User: The target is the putative ortho-halobenzoate 1,2-dioxygenase beta-ISP protein OhbA, from Archangiaceae.
Target sequence: MYDDPLETHQAAASLLYRYATSLDDGPLAHWPRCFTDEGHYRLIPRENFLQGVPVALLHCTSRAAMEERVKSLYRVQATVPYACRHLYTNVQVEQGSTGRVLVRANYAVYHAVDEGEVDLLSVGRLEAQVLLRPEPLFERMDVIFEMCRLSGTHVYPL
Starting binder sequence: GKGSYELVAWRRKPDTGEIQILSMMQIPIPESEIEAKAEEFRQQVLALYGDEAFRNSIKFEVENLS
Both structures and outcomes here are computed, not measured: each change in binding is a structure prediction model's own rating of the interface. The first design carries two mutations in the binder, S4P and L48F. What do the old residues touch, and what happens?

Expert: Binder Ser4, in the first strand, rests against target Glu68. Binder Leu48, in the helix, sits against target Val53 and Val55. The predicted effect is strongly negative, so the parent stays the starting sequence. The model no longer places either new residue reliably, so there are no new contacts to read. Phe is bulkier than Leu and may not fit, but this pair alone can't say which mutation does the harm.

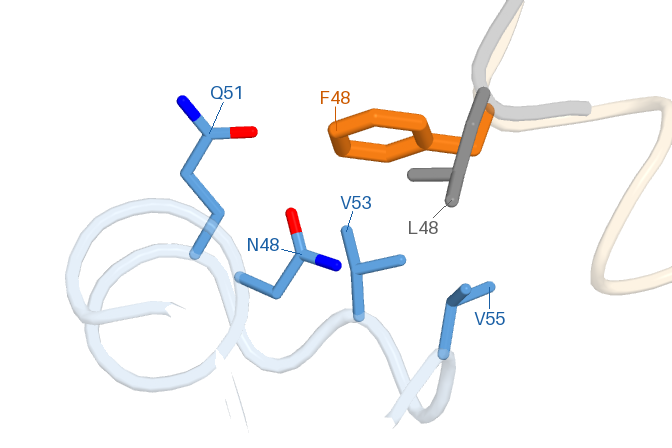
L48F in the design that also carries S4P, with the old side chain gray, the new one orange and target residues Asn48, Gln51, Val53 and Val55 blue. Here and below, any dashes link polar atoms that lie close in one sampled model; the discussion ignores those that don't recur across predictions.

User: Then take L48F by itself, with Ser4 left alone.

Expert: The starting point is the same: binder Leu48 against the two target valines, Val53 and Val55. Alone, the mutation still has a strongly negative predicted effect, and the parent is unchanged. Again the model gives no dependable position for Phe48. So L48F is enough to cause a large predicted loss, probably through its size, while the share of S4P remains unknown.

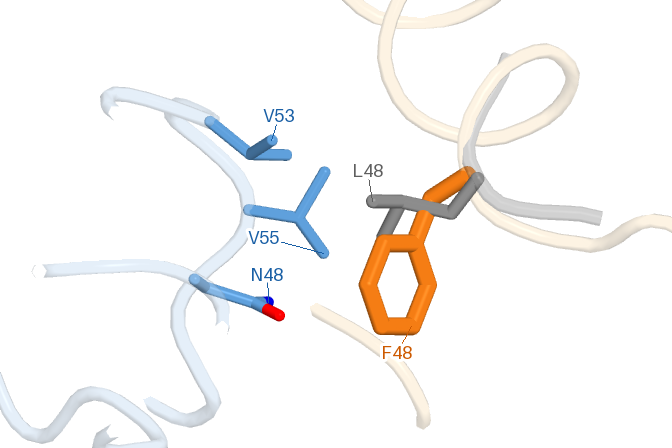
L48F alone, beside target residues Asn48, Val53 and Val55.

User: The next design pairs E6I with I27T. What are those two residues doing in the parent?

Expert: Binder Glu6, in the first strand, forms a salt bridge with target Arg69. Binder Ile27, in the second strand, lies against target Thr61. With both replaced, the predicted effect is strongly negative, and neither mutation is kept. No trustworthy arrangement of the new residues comes out of the model. Ile6 has no charge to offer Arg69, which is a likely part of the trouble, but the two mutations aren't separated here.

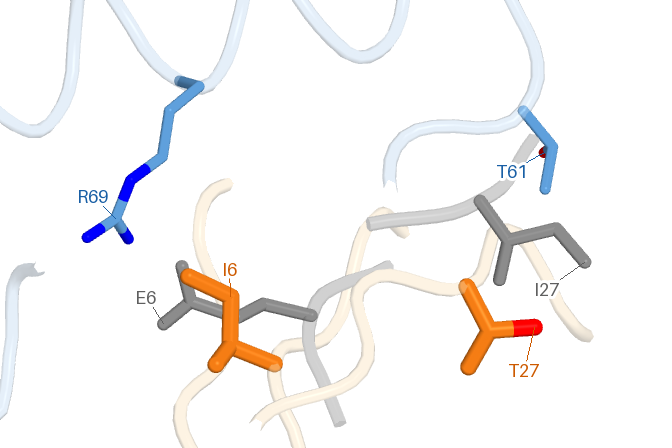
E6I and I27T, with target residues Thr61 and Arg69.

User: What about L22V, also in the second strand?

Expert: Binder Leu22 makes only slight contact with the target, at Ala56 and Leu57. The predicted effect is negative, and Leu22 stays. Val22 has the same slight contacts as before, so the interface doesn't explain the drop. Val is smaller than Leu, and the cost may lie within the binder itself, but that is a guess.

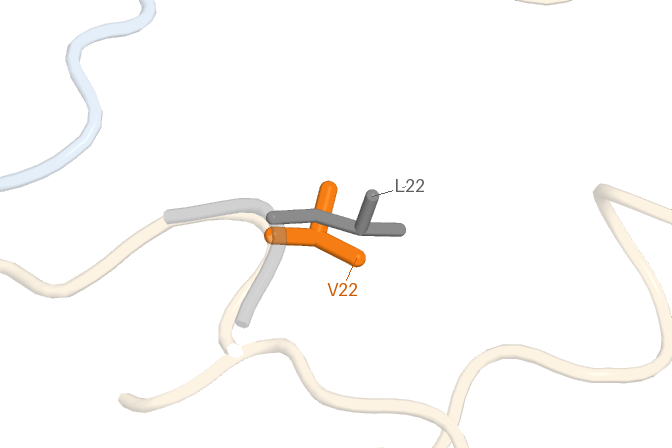
L22V, a position with no target residue close enough to be drawn.

User: Moving to the helix: Q44N.

Expert: Binder Gln44 sits against target Pro54. Shortening it to Asn has a positive predicted effect, and Q44N joins the parent. Asn44 still rests on Pro54, with no other contact gained. The side chain is shorter but carries the same kind of polar amide; why that should help, the contacts don't show.

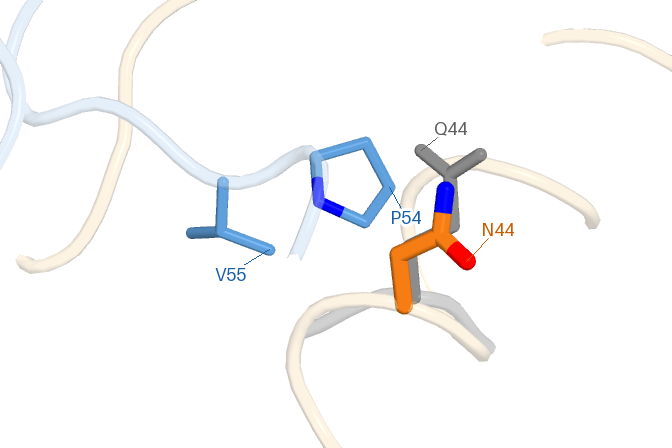
Q44N, near target residues Pro54 and Val55.

User: With Asn44 in place, the next design combines L22M and M25E. What does each position touch?

Expert: Binder Leu22 still has its slight contact with target Ala56 and Leu57, while binder Met25 lies against target His59. The predicted effect of the pair is negative, so the parent keeps Leu22 and Met25. Met22 and Glu25 touch the same target residues as their predecessors. Glu25 swaps a greasy side chain for a charged one, which may suit this spot less well, but the design can't divide the blame.

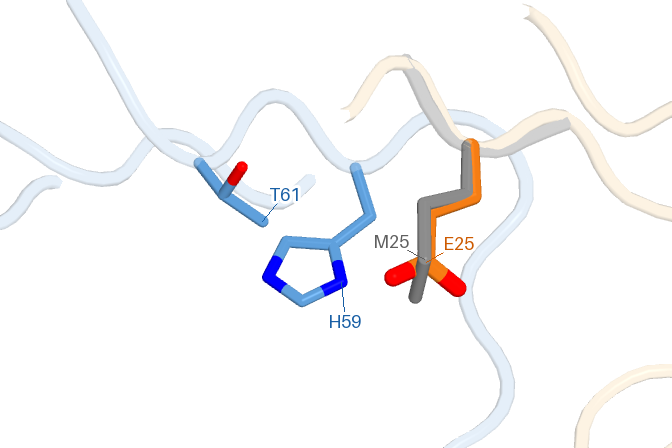
M25E from the L22M plus M25E design, with target residues His59 and Thr61.

User: Now I27N, on its own.

Expert: Binder Ile27 covers target Thr61 with a purely greasy side chain. Replacing it with Asn has a strongly negative predicted effect, and Ile27 remains in the parent. Yet Asn27 still touches Thr61 and even gains a hydrogen bond to it. One gained bond evidently doesn't guarantee a better prediction; losing all of Ile's greasy surface may cost more.

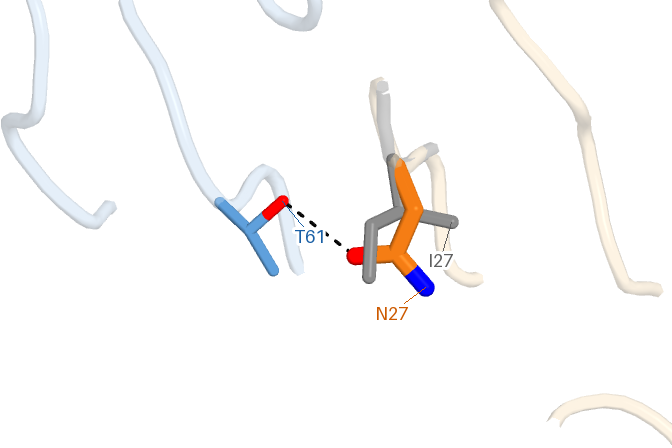
I27N, facing target residue Thr61.

User: And M25L, without any change at position 22?

Expert: Binder Met25 is the residue resting on target His59. This time the predicted effect is neutral, and the parent keeps Met25. Leu25 holds the same contact with His59, though binder Pro28, farther along the strand, loses its contact with target Ser62. Met and Leu are both greasy and similar in size, which probably explains why the swap matters so little.

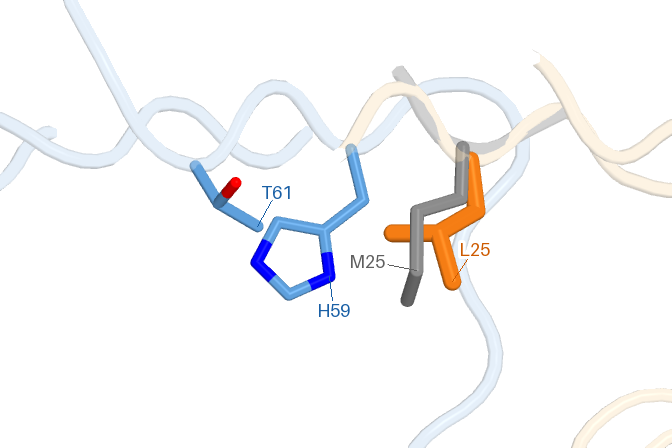
M25L, with target residues His59 and Thr61.

User: Next along that strand is Q26N. What does Gln26 contribute?

Expert: A good deal. The backbone of binder residue 26 hydrogen-bonds with target His59 and Thr61, and the Gln side chain rests on target Arg69 and hydrogen-bonds to its backbone. Q26N has a positive predicted effect and enters the parent beside Q44N. The backbone bonds survive, but the shorter side chain gives up its contacts with Arg69 and lies against target Ala65 instead. A lost hydrogen bond would not suggest a gain, so the contacts leave this result largely unexplained.

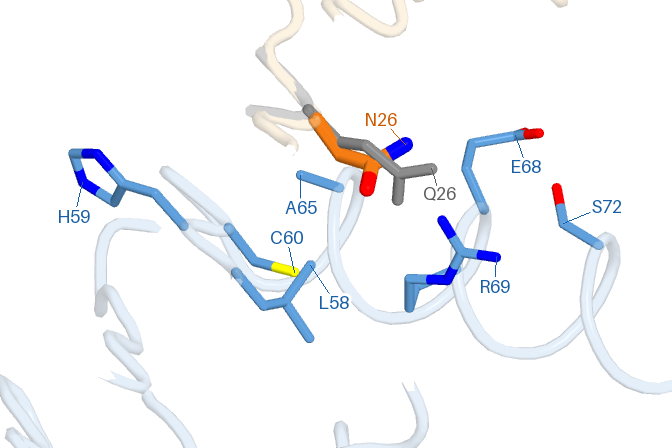
Q26N, among target residues Leu58, His59, Cys60, Ala65, Glu68, Arg69 and Ser72.

User: Back to the helix, where the parent now has Asn44. The mutation is N44T.

Expert: Binder Asn44 sits against target Pro54. Putting Thr there has a strongly negative predicted effect, and Asn44 stays. Thr44 keeps the Pro54 contact and adds one with target Val55, so counting neighbors would mislead here. Thr lacks the polar amide that Gln and Asn share, and that may matter, although the contacts don't show how.

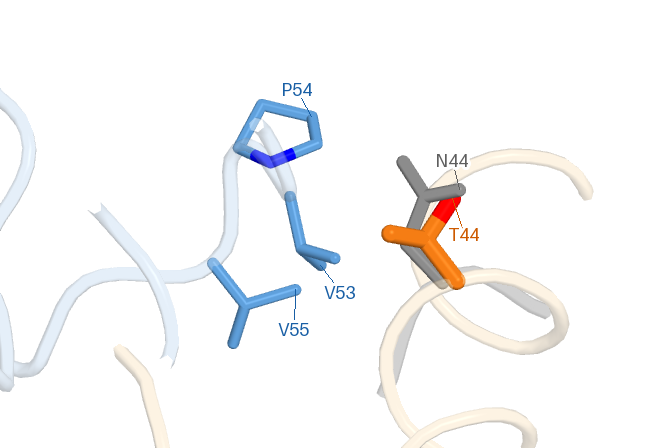
N44T, near target residues Val53, Pro54 and Val55.

User: The next design has two mutations in the second strand, M24L and I27T.

Expert: Binder Met24 pairs through its backbone with target Leu57 and His59, and its side chain rests on target Leu58 and Val155. Binder Ile27 lies against target Thr61. Together the two mutations have a positive predicted effect, and both are carried forward. Leu24 keeps the backbone pairing and its neighbors and also reaches Arg69, while Thr27 still touches Thr61 and now hydrogen-bonds to it. Thr27 may suit Thr61 by offering a polar group while keeping some greasy surface, but the credit can't be split between the two.

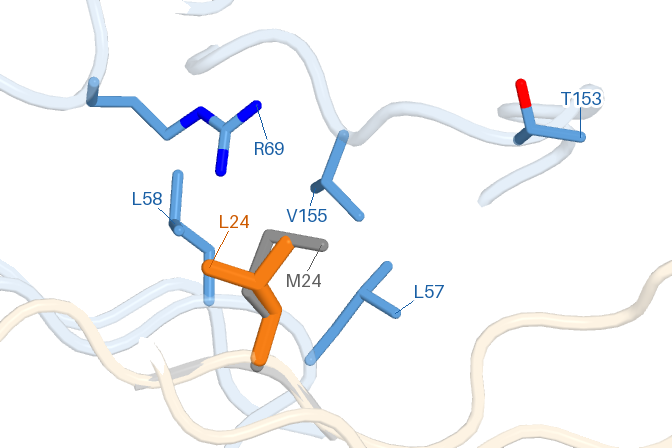
M24L from the M24L plus I27T design, with target residues Leu57, Leu58, Arg69, Thr153 and Val155.

User: I27T also appeared beside E6I earlier. Keep that in mind, and turn to L7I in the first strand.

Expert: The earlier pair now looks more likely to have suffered from E6I, though the parent has changed since. As for binder Leu7, it has no lasting contact with the target. L7I has a neutral predicted effect, and the parent keeps Leu7. Ile7 doesn't reach the target either. Exchanging two greasy residues of similar size, away from the interface, gives little reason for a change.

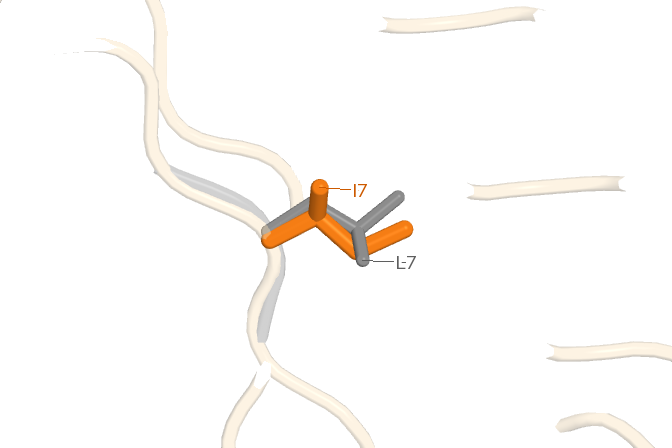
L7I, a position with no target residue close enough to be drawn.

User: S4G, then. Ser4 has been changed before, but only together with L48F.

Expert: In the current parent, binder Ser4 just grazes target Glu68. Trimming it to Gly has a negative predicted effect, so Ser4 remains. Gly4 has no steady contact with the target, and binder Leu24 loses its contact with target Leu58. Gly has no side chain to offer Glu68, which may account for part of the drop.

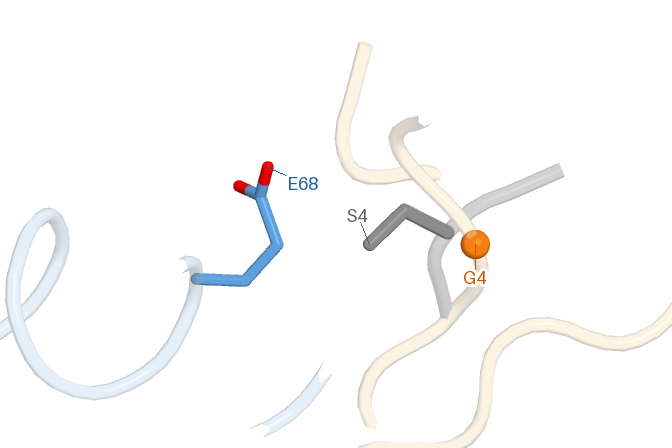
S4G, beside target residue Glu68.

User: At the end of the second strand, P28V.

Expert: Binder Pro28 rests on target Ser62. Changing it to Val has a positive predicted effect, and P28V joins the parent. Val28 leaves Ser62 and lies against target Ala64 and Ala65 instead. A greasy side chain meeting two small greasy ones is a sensible match, and probably part of the reason.

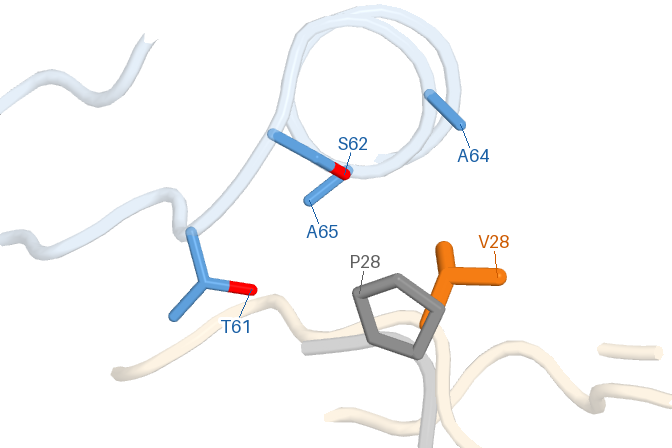
P28V, with target residues Thr61, Ser62, Ala64 and Ala65.

User: Now N26Q, which puts the original Gln back into the updated parent.

Expert: Here binder Asn26 keeps its backbone pairing with target His59 and Thr61, and its side chain touches Ala65 and Arg69 and hydrogen-bonds to Arg69. Going back to Gln has a neutral predicted effect, and Asn26 stays. Gln26 preserves the backbone pairing and touches more of the target, namely Cys60, Ala65, Glu68 and Arg69, but loses the hydrogen bond to Arg69. Those changes may offset each other, and so the advantage of Asn seems to depend on the rest of the binder.

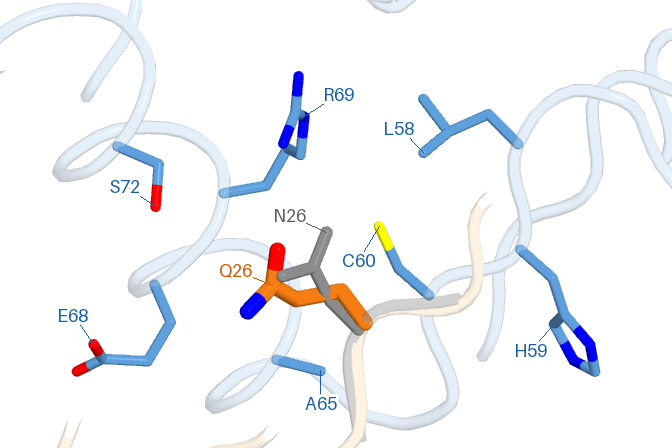
N26Q, among target residues Leu58, His59, Cys60, Ala65, Glu68, Arg69 and Ser72.

User: Near the binder's far end there is L65Y.

Expert: Binder Leu65, in a loop, lies against target Glu68. With Tyr the predicted effect is neutral, and the parent is unchanged. The larger Tyr65 touches Glu68 and also reaches target Arg75, but binder Ser4 loses its own contact with Glu68. The gain and the loss may roughly cancel.

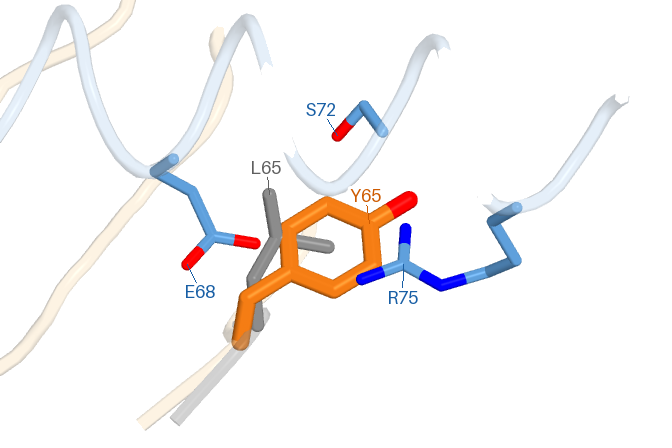
L65Y, with target residues Glu68, Ser72 and Arg75.

User: Another pair: V28Q with N44I.

Expert: Binder Val28 covers target Ala64 and Ala65, and binder Asn44 rests on target Pro54. The predicted effect of changing both is negative, so Val28 and Asn44 stay. Gln28 touches only Ala64, Ile44 still meets Pro54, and binder Asn26 loses its hydrogen bond to target Arg69. Polar Gln is a poorer match than Val for the alanines, and Ile44 lacks the amide, but the design doesn't reveal which mutation costs more.

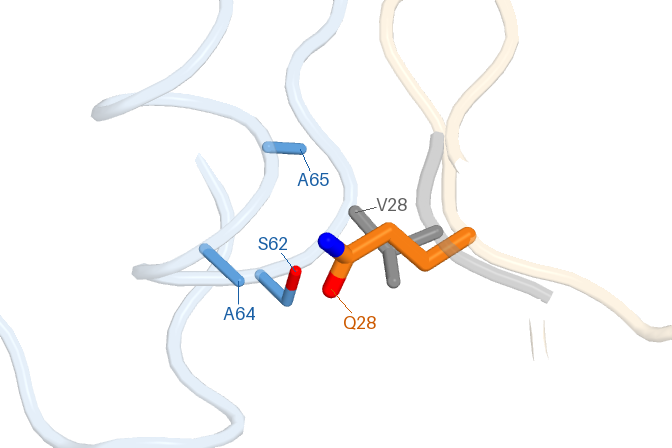
V28Q from the V28Q plus N44I design, with target residues Ser62, Ala64 and Ala65.

User: What does L48V do, where Phe was tried before?

Expert: Binder Leu48 still sits against target Val53 and Val55. L48V has a neutral predicted effect, and Leu48 is retained. Val48 keeps Val55 but gives up Val53. A smaller greasy residue seems to be tolerated where the much larger Phe is not, which fits the idea that space is limited.

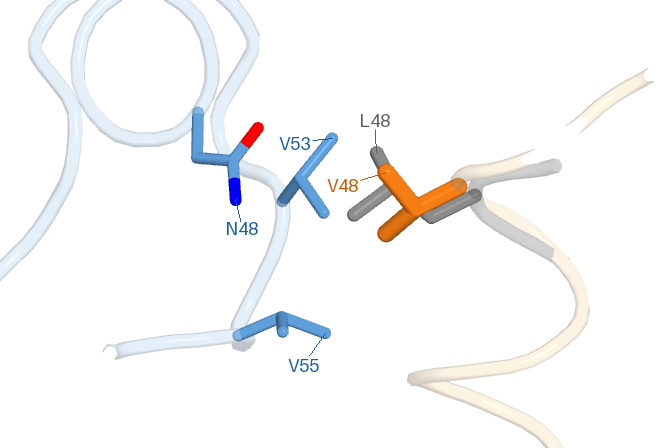
L48V, beside target residues Asn48, Val53 and Val55.

User: And T27Y, at the position that now holds Thr?

Expert: Binder Thr27 touches target Thr61 and hydrogen-bonds to it. Tyr there has a negative predicted effect, so Thr27 stays. Tyr27 still lies against Thr61 but without the hydrogen bond. Around it, binder Met25 loses its contact with Thr61, and binder Asn26 loses its hydrogen bond to target Arg69. The bulky ring probably disturbs its neighbors.

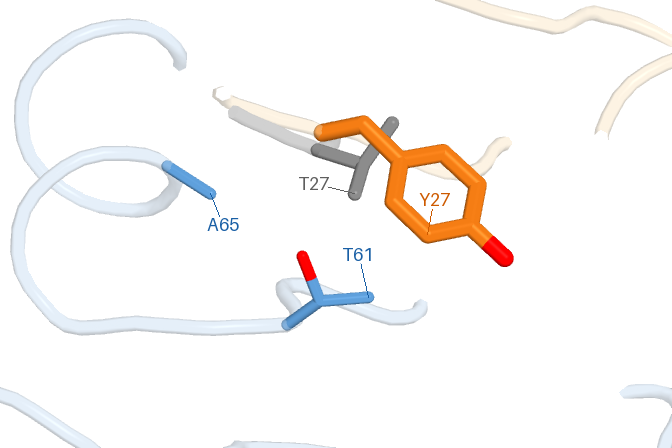
T27Y, with target residues Thr61 and Ala65.

User: Which design ends up as the best, and how does it compare with the start?

Expert: It is the parent formed when P28V was added. It carries five mutations relative to the start: Q44N, Q26N, M24L, I27T and P28V. Its predicted improvement over the starting sequence is large, and the model places its interface with confidence. Whether it binds in reality is unknown.
Final binder sequence: GKGSYELVAWRRKPDTGEIQILSLMNTVIPESEIEAKAEEFRQNVLALYGDEAFRNSIKFEVENLS

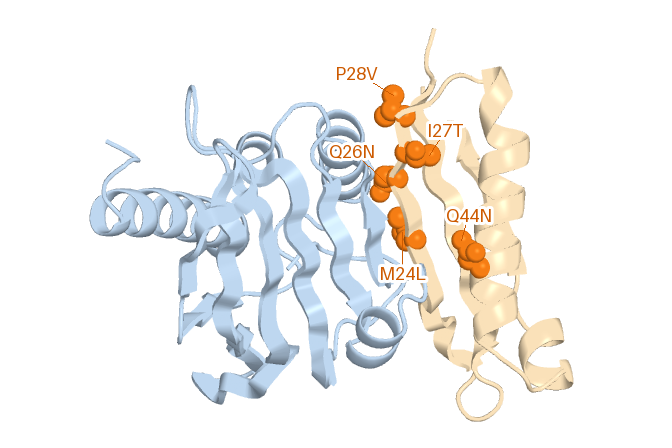
The whole final complex, with the target pale blue, the binder pale orange and the side chains that differ from the start shown as orange spheres.

User: So what does this target want from a binder?

Expert: The predictions favor a binder whose second strand pairs with target residues 57 to 61, with a helix covering Val53 to Val55.

In that strand, residue 24 should be greasy: Leu serves well against target Leu58 and Val155, though it arrived together with I27T. Position 25 accepts Met or Leu against His59; Glu appeared only in a losing pair. Position 26 wants an uncharged amide, Asn or Gln, near Ala65 and Arg69, while its backbone pairs with His59 and Thr61. Position 27 is demanding: Thr suits Thr61 in the best design, whereas Asn and Tyr both lose. Position 28 favors a small greasy residue such as Val against Ala64 and Ala65.

On the helix, residue 48 should be greasy and modest in size, Leu or Val, and Phe is best avoided. Position 44 favors Asn beside Pro54; Thr does badly, and Ile was part of a losing pair.

Around target Glu68 and Arg69, keep the acid at position 6 for Arg69, although its replacement was tested only alongside I27T. Ser is favored over Gly at position 4, and either Leu or Tyr will do at position 65.

Binder Ile19, Ile21, Ser23 and Val45 also touch the target but were never varied, so their importance is untested. Above all, don't judge a mutation by its contacts alone: I27N gains a hydrogen bond and N44T gains a neighbor, yet both have strongly negative predicted effects.